Mutations in a minibinder against a Thalassomonas type III secretion system chaperone

A tyrosine set in a helix is the landmark of the site examined here, on a type III secretion system chaperone from Thalassomonas. The target sequence may represent a single domain of that protein, and the binder is an 82-residue minibinder. All structures and binding effects described are computational estimates that have yet to be confirmed by experiment.

Target: MNNTTDILNQWLQEISSASDTPLSLDQSHRCFIGTNNNVDLMVCGDPLSENFSVFLHICDMKDITDIEVFQALLALNLKPAYTCGGALAYDEGKQSLILTFSHEYQGLTAREFGNMLENLSQAVAPLQEYVKTLFDDASTSIQEQTAPNPLQMLRI

Starting design: QKVLLKITENGDVIIYIGEEEDLQAVKADIEAEGNNYPVLFDPSDPESVERAMEEVKNKPPKVRRAAIFFIMLFAARAASAQ

Here is the predicted structure of the unmutated complex.
């Protein structure tokens, strides 16, 4: 009997065995983890898959209305250096930008799983700053577009 | 080893890694070409990183975003190597 969610649950228990915050999957096969660098992540099992998923919170998009921002975020999915080899996704329920990863259970140990989570949580900081700056630039550009252009009256 | 970013006006980046003298020669070529933005820094030196961040803050938005991303990326990698 293949029990992939039991494997993931065992890994979570092993990497948290020395911690005051033991980790385990909930009834929906999810485990939410806060990291030392304030990166929220979620690990998710899928009993119908040979892969588990890792979701990392990148930023809040609640106040983002500019469609060009969404287009720029989709364009980043063609640039693996920015996404660490993952995929950017929009979480409609939380109105948040999420970075998603999928990885096979096979050939991975609990230690390697724990190292992967730690490495991902450290690697997203440049992306978080990039996206924050992108949002700030979009807001500034809107303000500049509404400013009058006095030089239009000097056409020669 | 130092890092030189060659950044296009659209934010595309070519990365050169090497010794200071070699990268200064490449930087000079990029400046003579005039179409791209060179950024040279030492990712293991926090003062060099800070100067690079300051240098790029007045560049066009796409150039600045790309520069900050790669400056942060290489600085973080240098810190974790030790």
């Amino acid at each position: 009997m293949n029990n992939t969610t039991d494997i993931l649950n065992q890994w979570l228990q092993e990497i948290s065995s020395a911690s005051d915050t033991p980790l385990s999957l909930d009834q929906s096969h999810r485990c939410f983890i806060g990291t030392n660098n304030n990166v929220d992540l979620m690990v998710c099992g899928d009993p119908l898959s040979e892969n588990f998923s890792v979701f990392l919170h990148i930023c809040d998009m609640k106040d983002i209305t500019d469609i060009e921002v969404f287009q720029a975020l989709l364009a980043l999915n063609l640039k693996p250096a920015y996404t660490c080899g993952g995929a950017l996704a929009y979480d409609e329920g939380k109105q948040s930008l999420i970075l998603t990863f999928s990885h096979e259970y096979q050939g991975l140990t609990a230690r390697e799983f724990g190292n992967m989570l730690e490495n991902l949580s450290q690697a997203v900081a440049p992306l978080q700053e990039y996206v924050k700056t992108l949002f700030d630039d979009a807001s500034t550009s809107i303000q500049e577009q509404t400013a009058p252009n006095p030089l239009q009256m000097l056409r020669i | 080893q130092k890092v030189l970013l060659k950044i296009t006006e659209n934010g595309d980046v070519i990365i050169y890694i090497g010794e200071e003298e070699d990268l200064q020669a490449v930087k000079a070529d990029i400046e003579a070409e005039g179409n791209n933005y060179p950024v040279l820094f030492d990712p293991s030196d926090p003062e060099s990183v800070e100067r690079a961040m300051e240098e790029v803050k007045n560049k066009p938005p796409k150039v600045r975003r790309a520069a900050i991303f790669f400056i942060m990326l290489f600085a973080a990698r240098a810190a974790s190597a030790q």

Mutations are always in the binder, and each trial is compared with the template, meaning the best design up to that point. The first template is the starting design, for which no reliable binding pose is predicted.

Trial 1 introduces R64→E/R65→Q/L73→G and gives a poorer predicted binder. These mutations take two positive charges and a hydrophobic side chain from helix 3, and glycine tends to destabilize helices. Neither design has a dependable pose, so contacts cannot explain the difference.

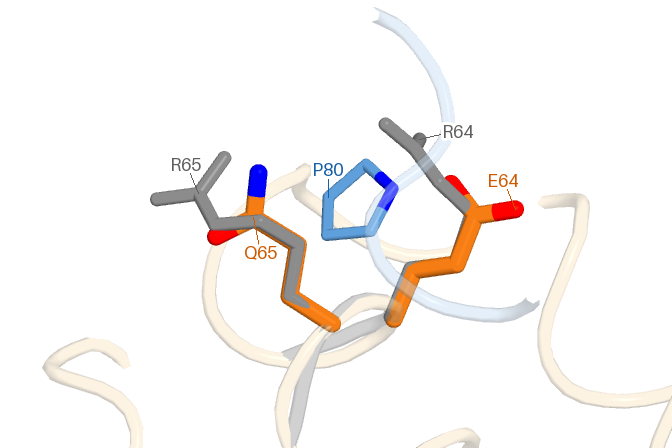
R65→Q and R64→E near target P80, with the old binder laid onto the new pose; old side chains are gray, new ones orange and target residues blue. In every panel, a dashed line is a polar contact in that particular model; the text goes by what most predictions agree on, which may be fewer bonds.

In trial 2, R65→H/F69→L also makes a poorer predicted binder. Helix 3 exchanges a long cation for a shorter, mostly neutral ring, and an aromatic side chain for a smaller aliphatic one. Placement on the target remains uncertain, and the two effects cannot be separated.

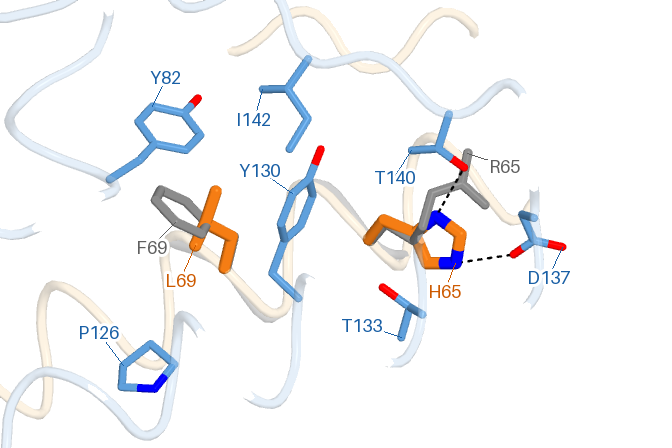
F69→L and R65→H near target Y82, P126, Y130 and D137, with the old binder laid onto the new pose.

The variant in trial 3, A66→S/I68→V/L73→E, is a poorer predicted binder. Together these mutations make helix 3 less hydrophobic, and serine and valine are less inclined to form helices than the residues they replace. With the pose still unresolved, no particular contact accounts for the result, and the starting design remains the template.

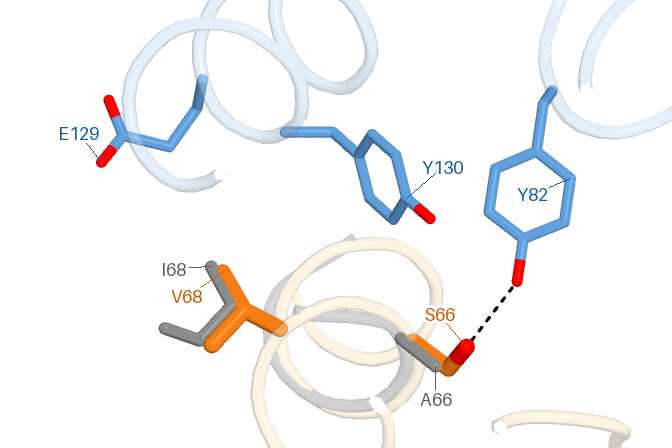
A66→S and I68→V near target Y82, E129 and Y130.

Trial 4 tests N36→V/K59→L, which yields a better predicted binder and becomes the template. Both mutations put hydrophobic side chains in place of polar ones in loops, and neither new residue touches the target consistently. A well-defined pose nevertheless appears, with helix 3 lying against target Y82 and the helical stretch from N119 to D137. The benefit may be indirect, perhaps through the binder's own packing, and cannot be assigned to either mutation alone.

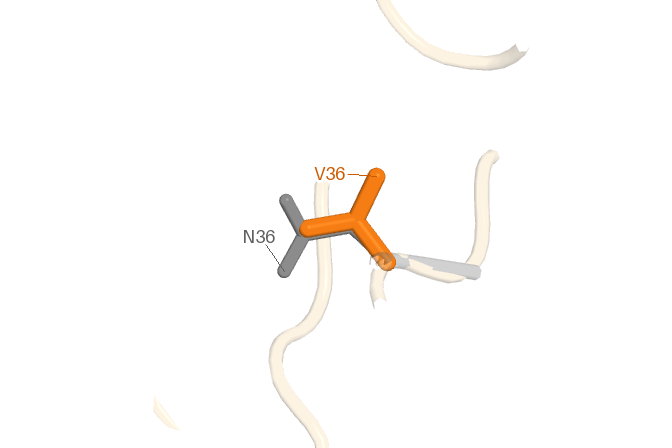
N36→V, with no target residue close enough to be drawn.

With F69→W, trial 5 produces a much poorer predicted binder. In the template, F69 of helix 3 sits among target A81, Y82, P126, L127 and Y130, a largely hydrophobic pocket well suited to a phenyl ring. With tryptophan, the complex can no longer be modelled reliably. The fused rings are probably too bulky or the wrong shape for this space.

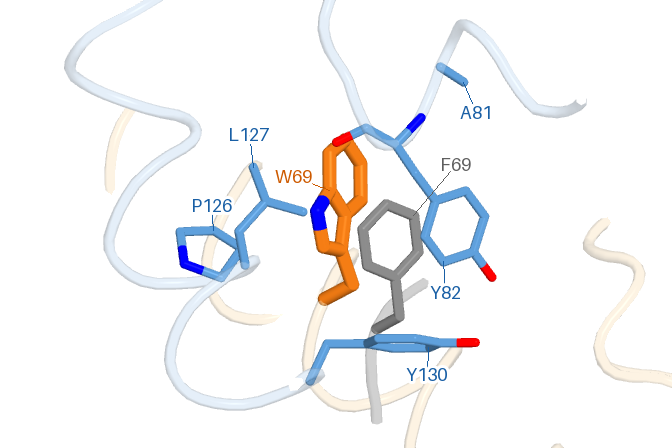
F69→W among target A81, Y82, P126, L127 and Y130.

Trial 6 combines A66→L/F70→M/M72→F, and the result is a much poorer predicted binder. In the template's helix 3, A66 grazes target Y82 and Y130, F70 rests on target A81 and Y82, and M72 lies against target P126 and E129. The variant has no settled pose. Crowding at 66 or 72 and the loss of a flat ring at 70 are all plausible causes.

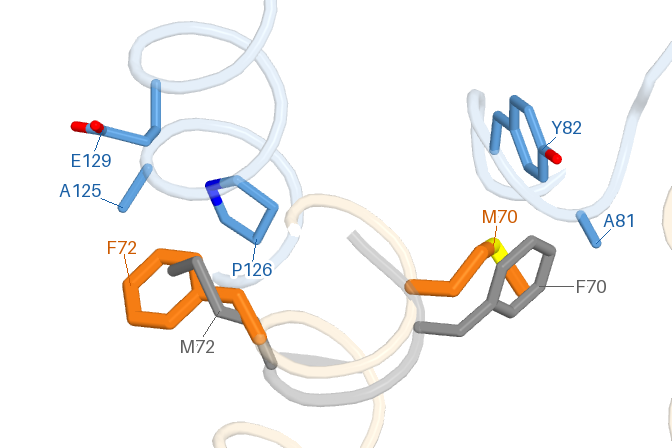
M72→F and F70→M near target A81, Y82, P126 and E129.

R65→E alone, in trial 7, gives a poorer predicted binder. Binder R65 does two jobs, running its long side chain along target Y130, T133 and L134 and forming a salt bridge with target D137. Glutamate is shorter and would bring a negative charge toward that aspartate, which likely explains why the pose becomes uncertain.

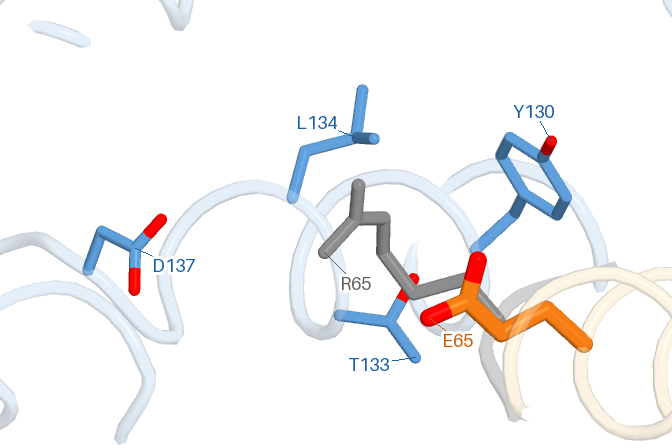
R65→E near target Y130, T133, L134 and D137.

Trial 8 makes the single mutation M72→Q, and this better predicted binder is carried forward. Methionine touches target P126 and E129, whereas glutamine keeps only P126. Elsewhere, binder N10 and G11 gain backbone hydrogen bonds to target K79 and Y82, respectively, and binder D12 gains a salt bridge with K79, while binder F69 loses contact with target A81. The improvement may come from a shift that engages the binder's second strand and the loop before it, more than from glutamine's own contacts.

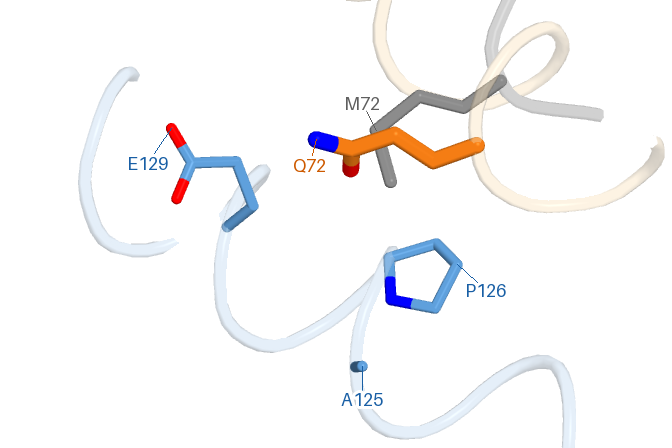
M72→Q beside target A125, P126 and E129.

A set of three mutations, D12→E/P61→K/R77→K, makes a poorer predicted binder in trial 9. On strand 2, the longer glutamate only brushes target K79, with which aspartate forms a salt bridge. In helix 3, K61 pairs with target D137, which proline hardly reaches, but binder R64 loses its own bridge to that residue. K77 keeps the hydrogen bond to target Q122 but gives up arginine's packing against N119 and Q122. Binder R65 gains a hydrogen bond to target T133, yet the losses apparently outweigh the gains, so conserving charge at 12 and 77 does not ensure the same fit.

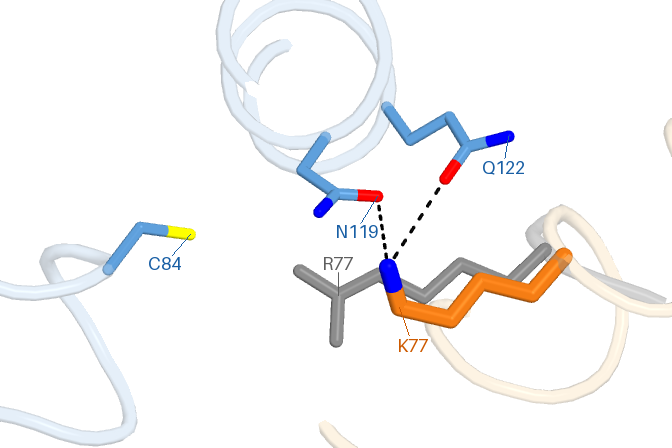
R77→K near target C84, N119 and Q122.

Trial 10, P61→Y/F69→I, gives a much poorer predicted binder. Binder P61 makes only marginal contact with target D137, while F69 is nested among target Y82, P126, L127 and Y130. The variant cannot be placed with confidence. Branched isoleucine may fill the pocket less well than a flat ring, although replacing proline near the start of helix 3 could also contribute.

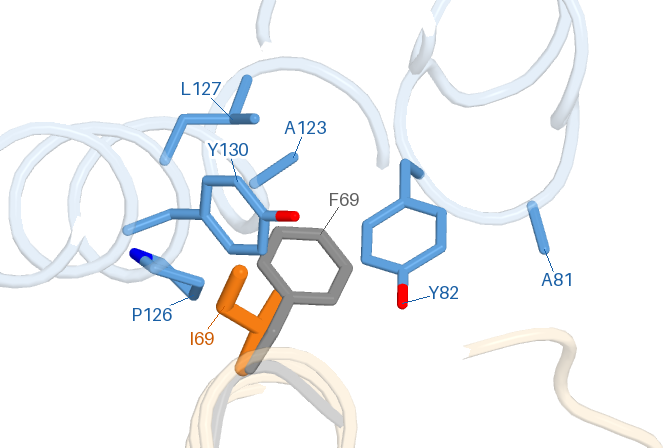
F69→I among target Y82, P126, L127 and Y130, with the variant laid onto the earlier design's pose.

The design carrying G11→D in trial 11 is a poorer predicted binder. This strand 2 position keeps its backbone hydrogen bond to target Y82, and the aspartate adds a salt bridge with target K79. However, binder L73 no longer packs against target Q122, and binder R77 loses its hydrogen bond to the same residue. A side chain here may tilt the binder, so that a new ion pair at one edge costs contacts at another.

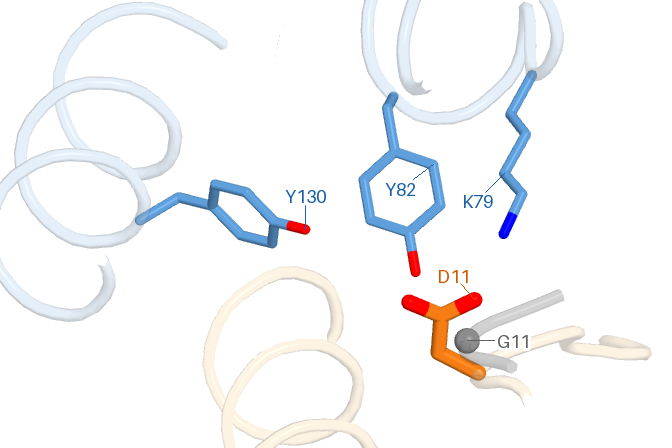
G11→D near target K79, Y82 and Y130.

In trial 12, the combination R65→E/F70→Y/A76→V is a much poorer predicted binder. It repeats the charge reversal opposite target D137, adds a hydroxyl to the ring resting on target A81 and Y82, and enlarges an alanine that just reaches target Q122. No reliable pose remains. R65→E is unfavorable by itself in trial 7, so this result says little about the other two mutations individually.

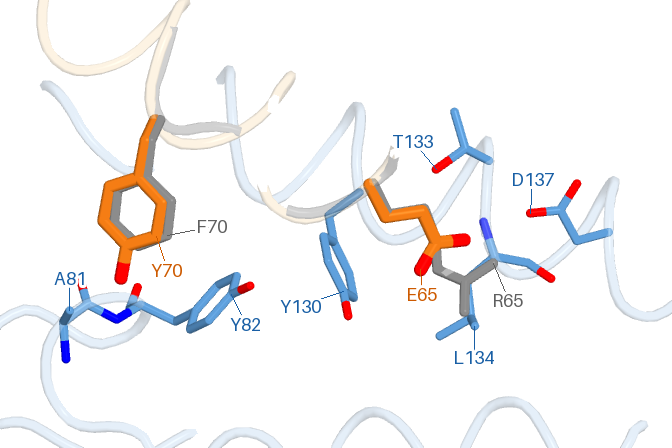
R65→E and F70→Y near target A81, Y82, Y130 and D137, with the variant laid onto the earlier design's pose.

Trial 13 applies F69→Y/Q72→L/R77→Y and gives a better predicted binder, which becomes the template. Y69 retains the packing against target Y82, P126, L127 and Y130 and adds a hydrogen bond to the backbone of Y82. L72 reaches target E129 as well as P126. Y77 lies against target N119 and Q122, as arginine does, but lacks the hydrogen bond to Q122. Added packing and a satisfied hydroxyl could both help, though this trial cannot divide the credit.

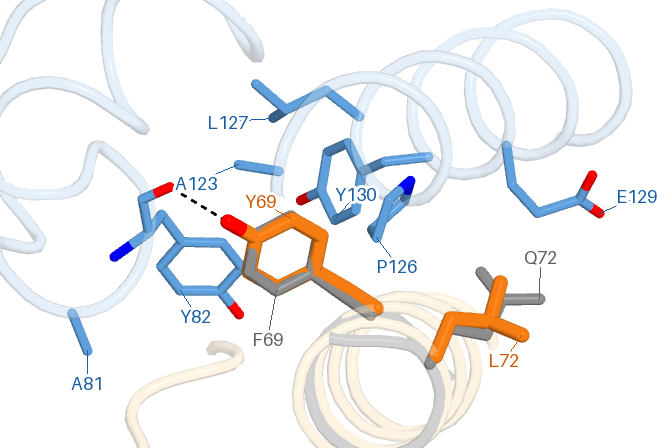
F69→Y and Q72→L near target Y82, P126, L127, E129 and Y130.

Trial 14 makes the reversion Y69→F, giving a poorer predicted binder. The ring touches the same target residues, but the hydrogen bond to the Y82 backbone is gone. This isolates the hydroxyl and suggests that, in this template, its bond repays the cost of placing a polar group in the pocket.

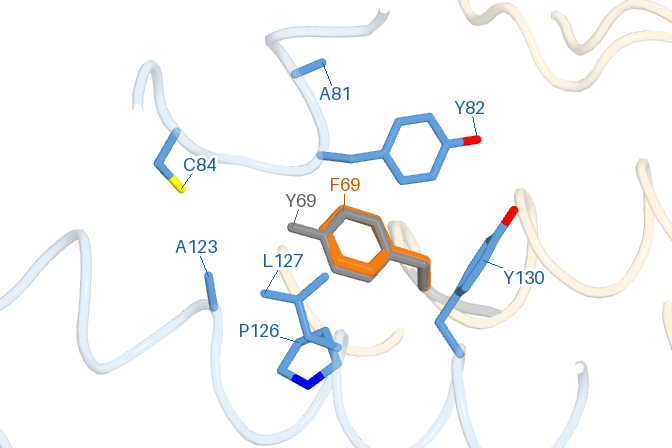
Y69→F among target Y82, P126, L127 and Y130.

A66→Y/L73→A, in trial 15, results in a much poorer predicted binder. Binder A66 lies at the fringe of target Y82 and Y130, and binder L73 covers target A123 and P126. The variant has no trustworthy pose. A tyrosine at 66 may collide with the target's rings, as leucine may in trial 6, while alanine at 73 would leave a hydrophobic patch uncovered; either could be responsible.

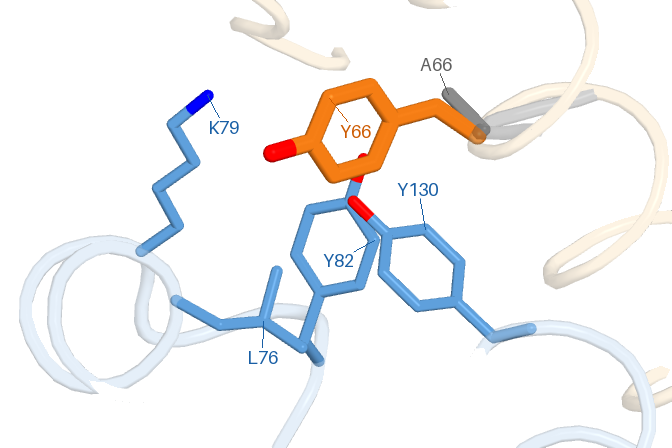
A66→Y near target L76, K79, Y82 and Y130, with the variant laid onto the earlier design's pose.

Trial 16 brings together N10→D/Y69→F/L72→M, and the variant is a better predicted binder. In its loop, D10 preserves the backbone hydrogen bond to target K79, and its negative charge may complement that lysine, although no salt bridge is modelled for it. F69 again keeps its packing and gives up the hydrogen bond. M72 extends over target A125 in addition to P126 and E129. Because Y69→F alone is unfavorable, the gain presumably comes from N10→D, L72→M or the combination. Methionine fares worse than glutamine in trial 8, so the preference at 72 seems to depend on the surrounding sequence.

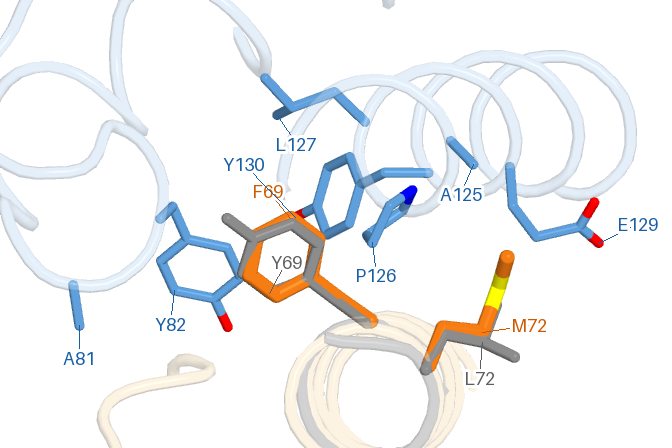
Y69→F and L72→M near target Y82, A125, P126, E129 and Y130.

The trial 16 design is the best overall, a far better predicted binder than the start, with a confidently modelled interface. Its net mutations are N10→D/N36→V/K59→L/R77→Y, since positions 69 and 72 have returned to their original residues.

Final design: QKVLLKITEDGDVIIYIGEEEDLQAVKADIEAEGNVYPVLFDPSDPESVERAMEEVKNLPPKVRRAAIFFIMLFAAYAASAQ

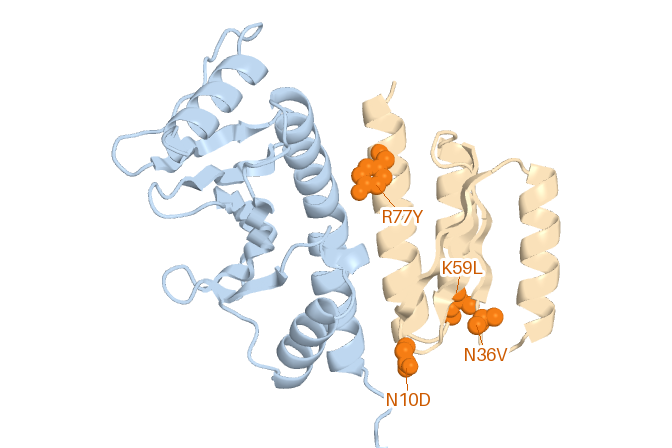
The whole final complex, with the target in pale blue, the binder in pale orange and side chains that differ from the start as orange spheres.

Against this target, the predictions favor a helix that places a single aromatic ring, at binder position 69, among target Y82, P126, L127 and Y130. Phenylalanine fits, and tyrosine does better in the one direct comparison. Around this anchor, binder F70 covers target A81 and Y82, binder L73 covers target A123 and P126, and position 72 accepts methionine, leucine or glutamine beside target P126, depending on context. At one end of the helix, binder R64 and R65 supply positive charge to target D137, with R65 also providing packing. At the other, binder A76 and Y77 lie against target Q122, and binder S80 hydrogen-bonds to target E118 and Q122. Binder D10, G11 and D12 engage target K79 and Y82 through backbone hydrogen bonds and the D12 salt bridge. The loop pair V36 and L59 is also worth keeping, despite its lack of steady target contact.

The predictions most clearly disfavor tryptophan at binder position 69, glutamate at 65 and aspartate at 11. Bulky residues at 66, loss of leucine at 73, smaller aliphatic residues at 69 and a longer acid at 12 also appear only in poorer predicted binders, but always alongside other mutations, so those cautions are less certain.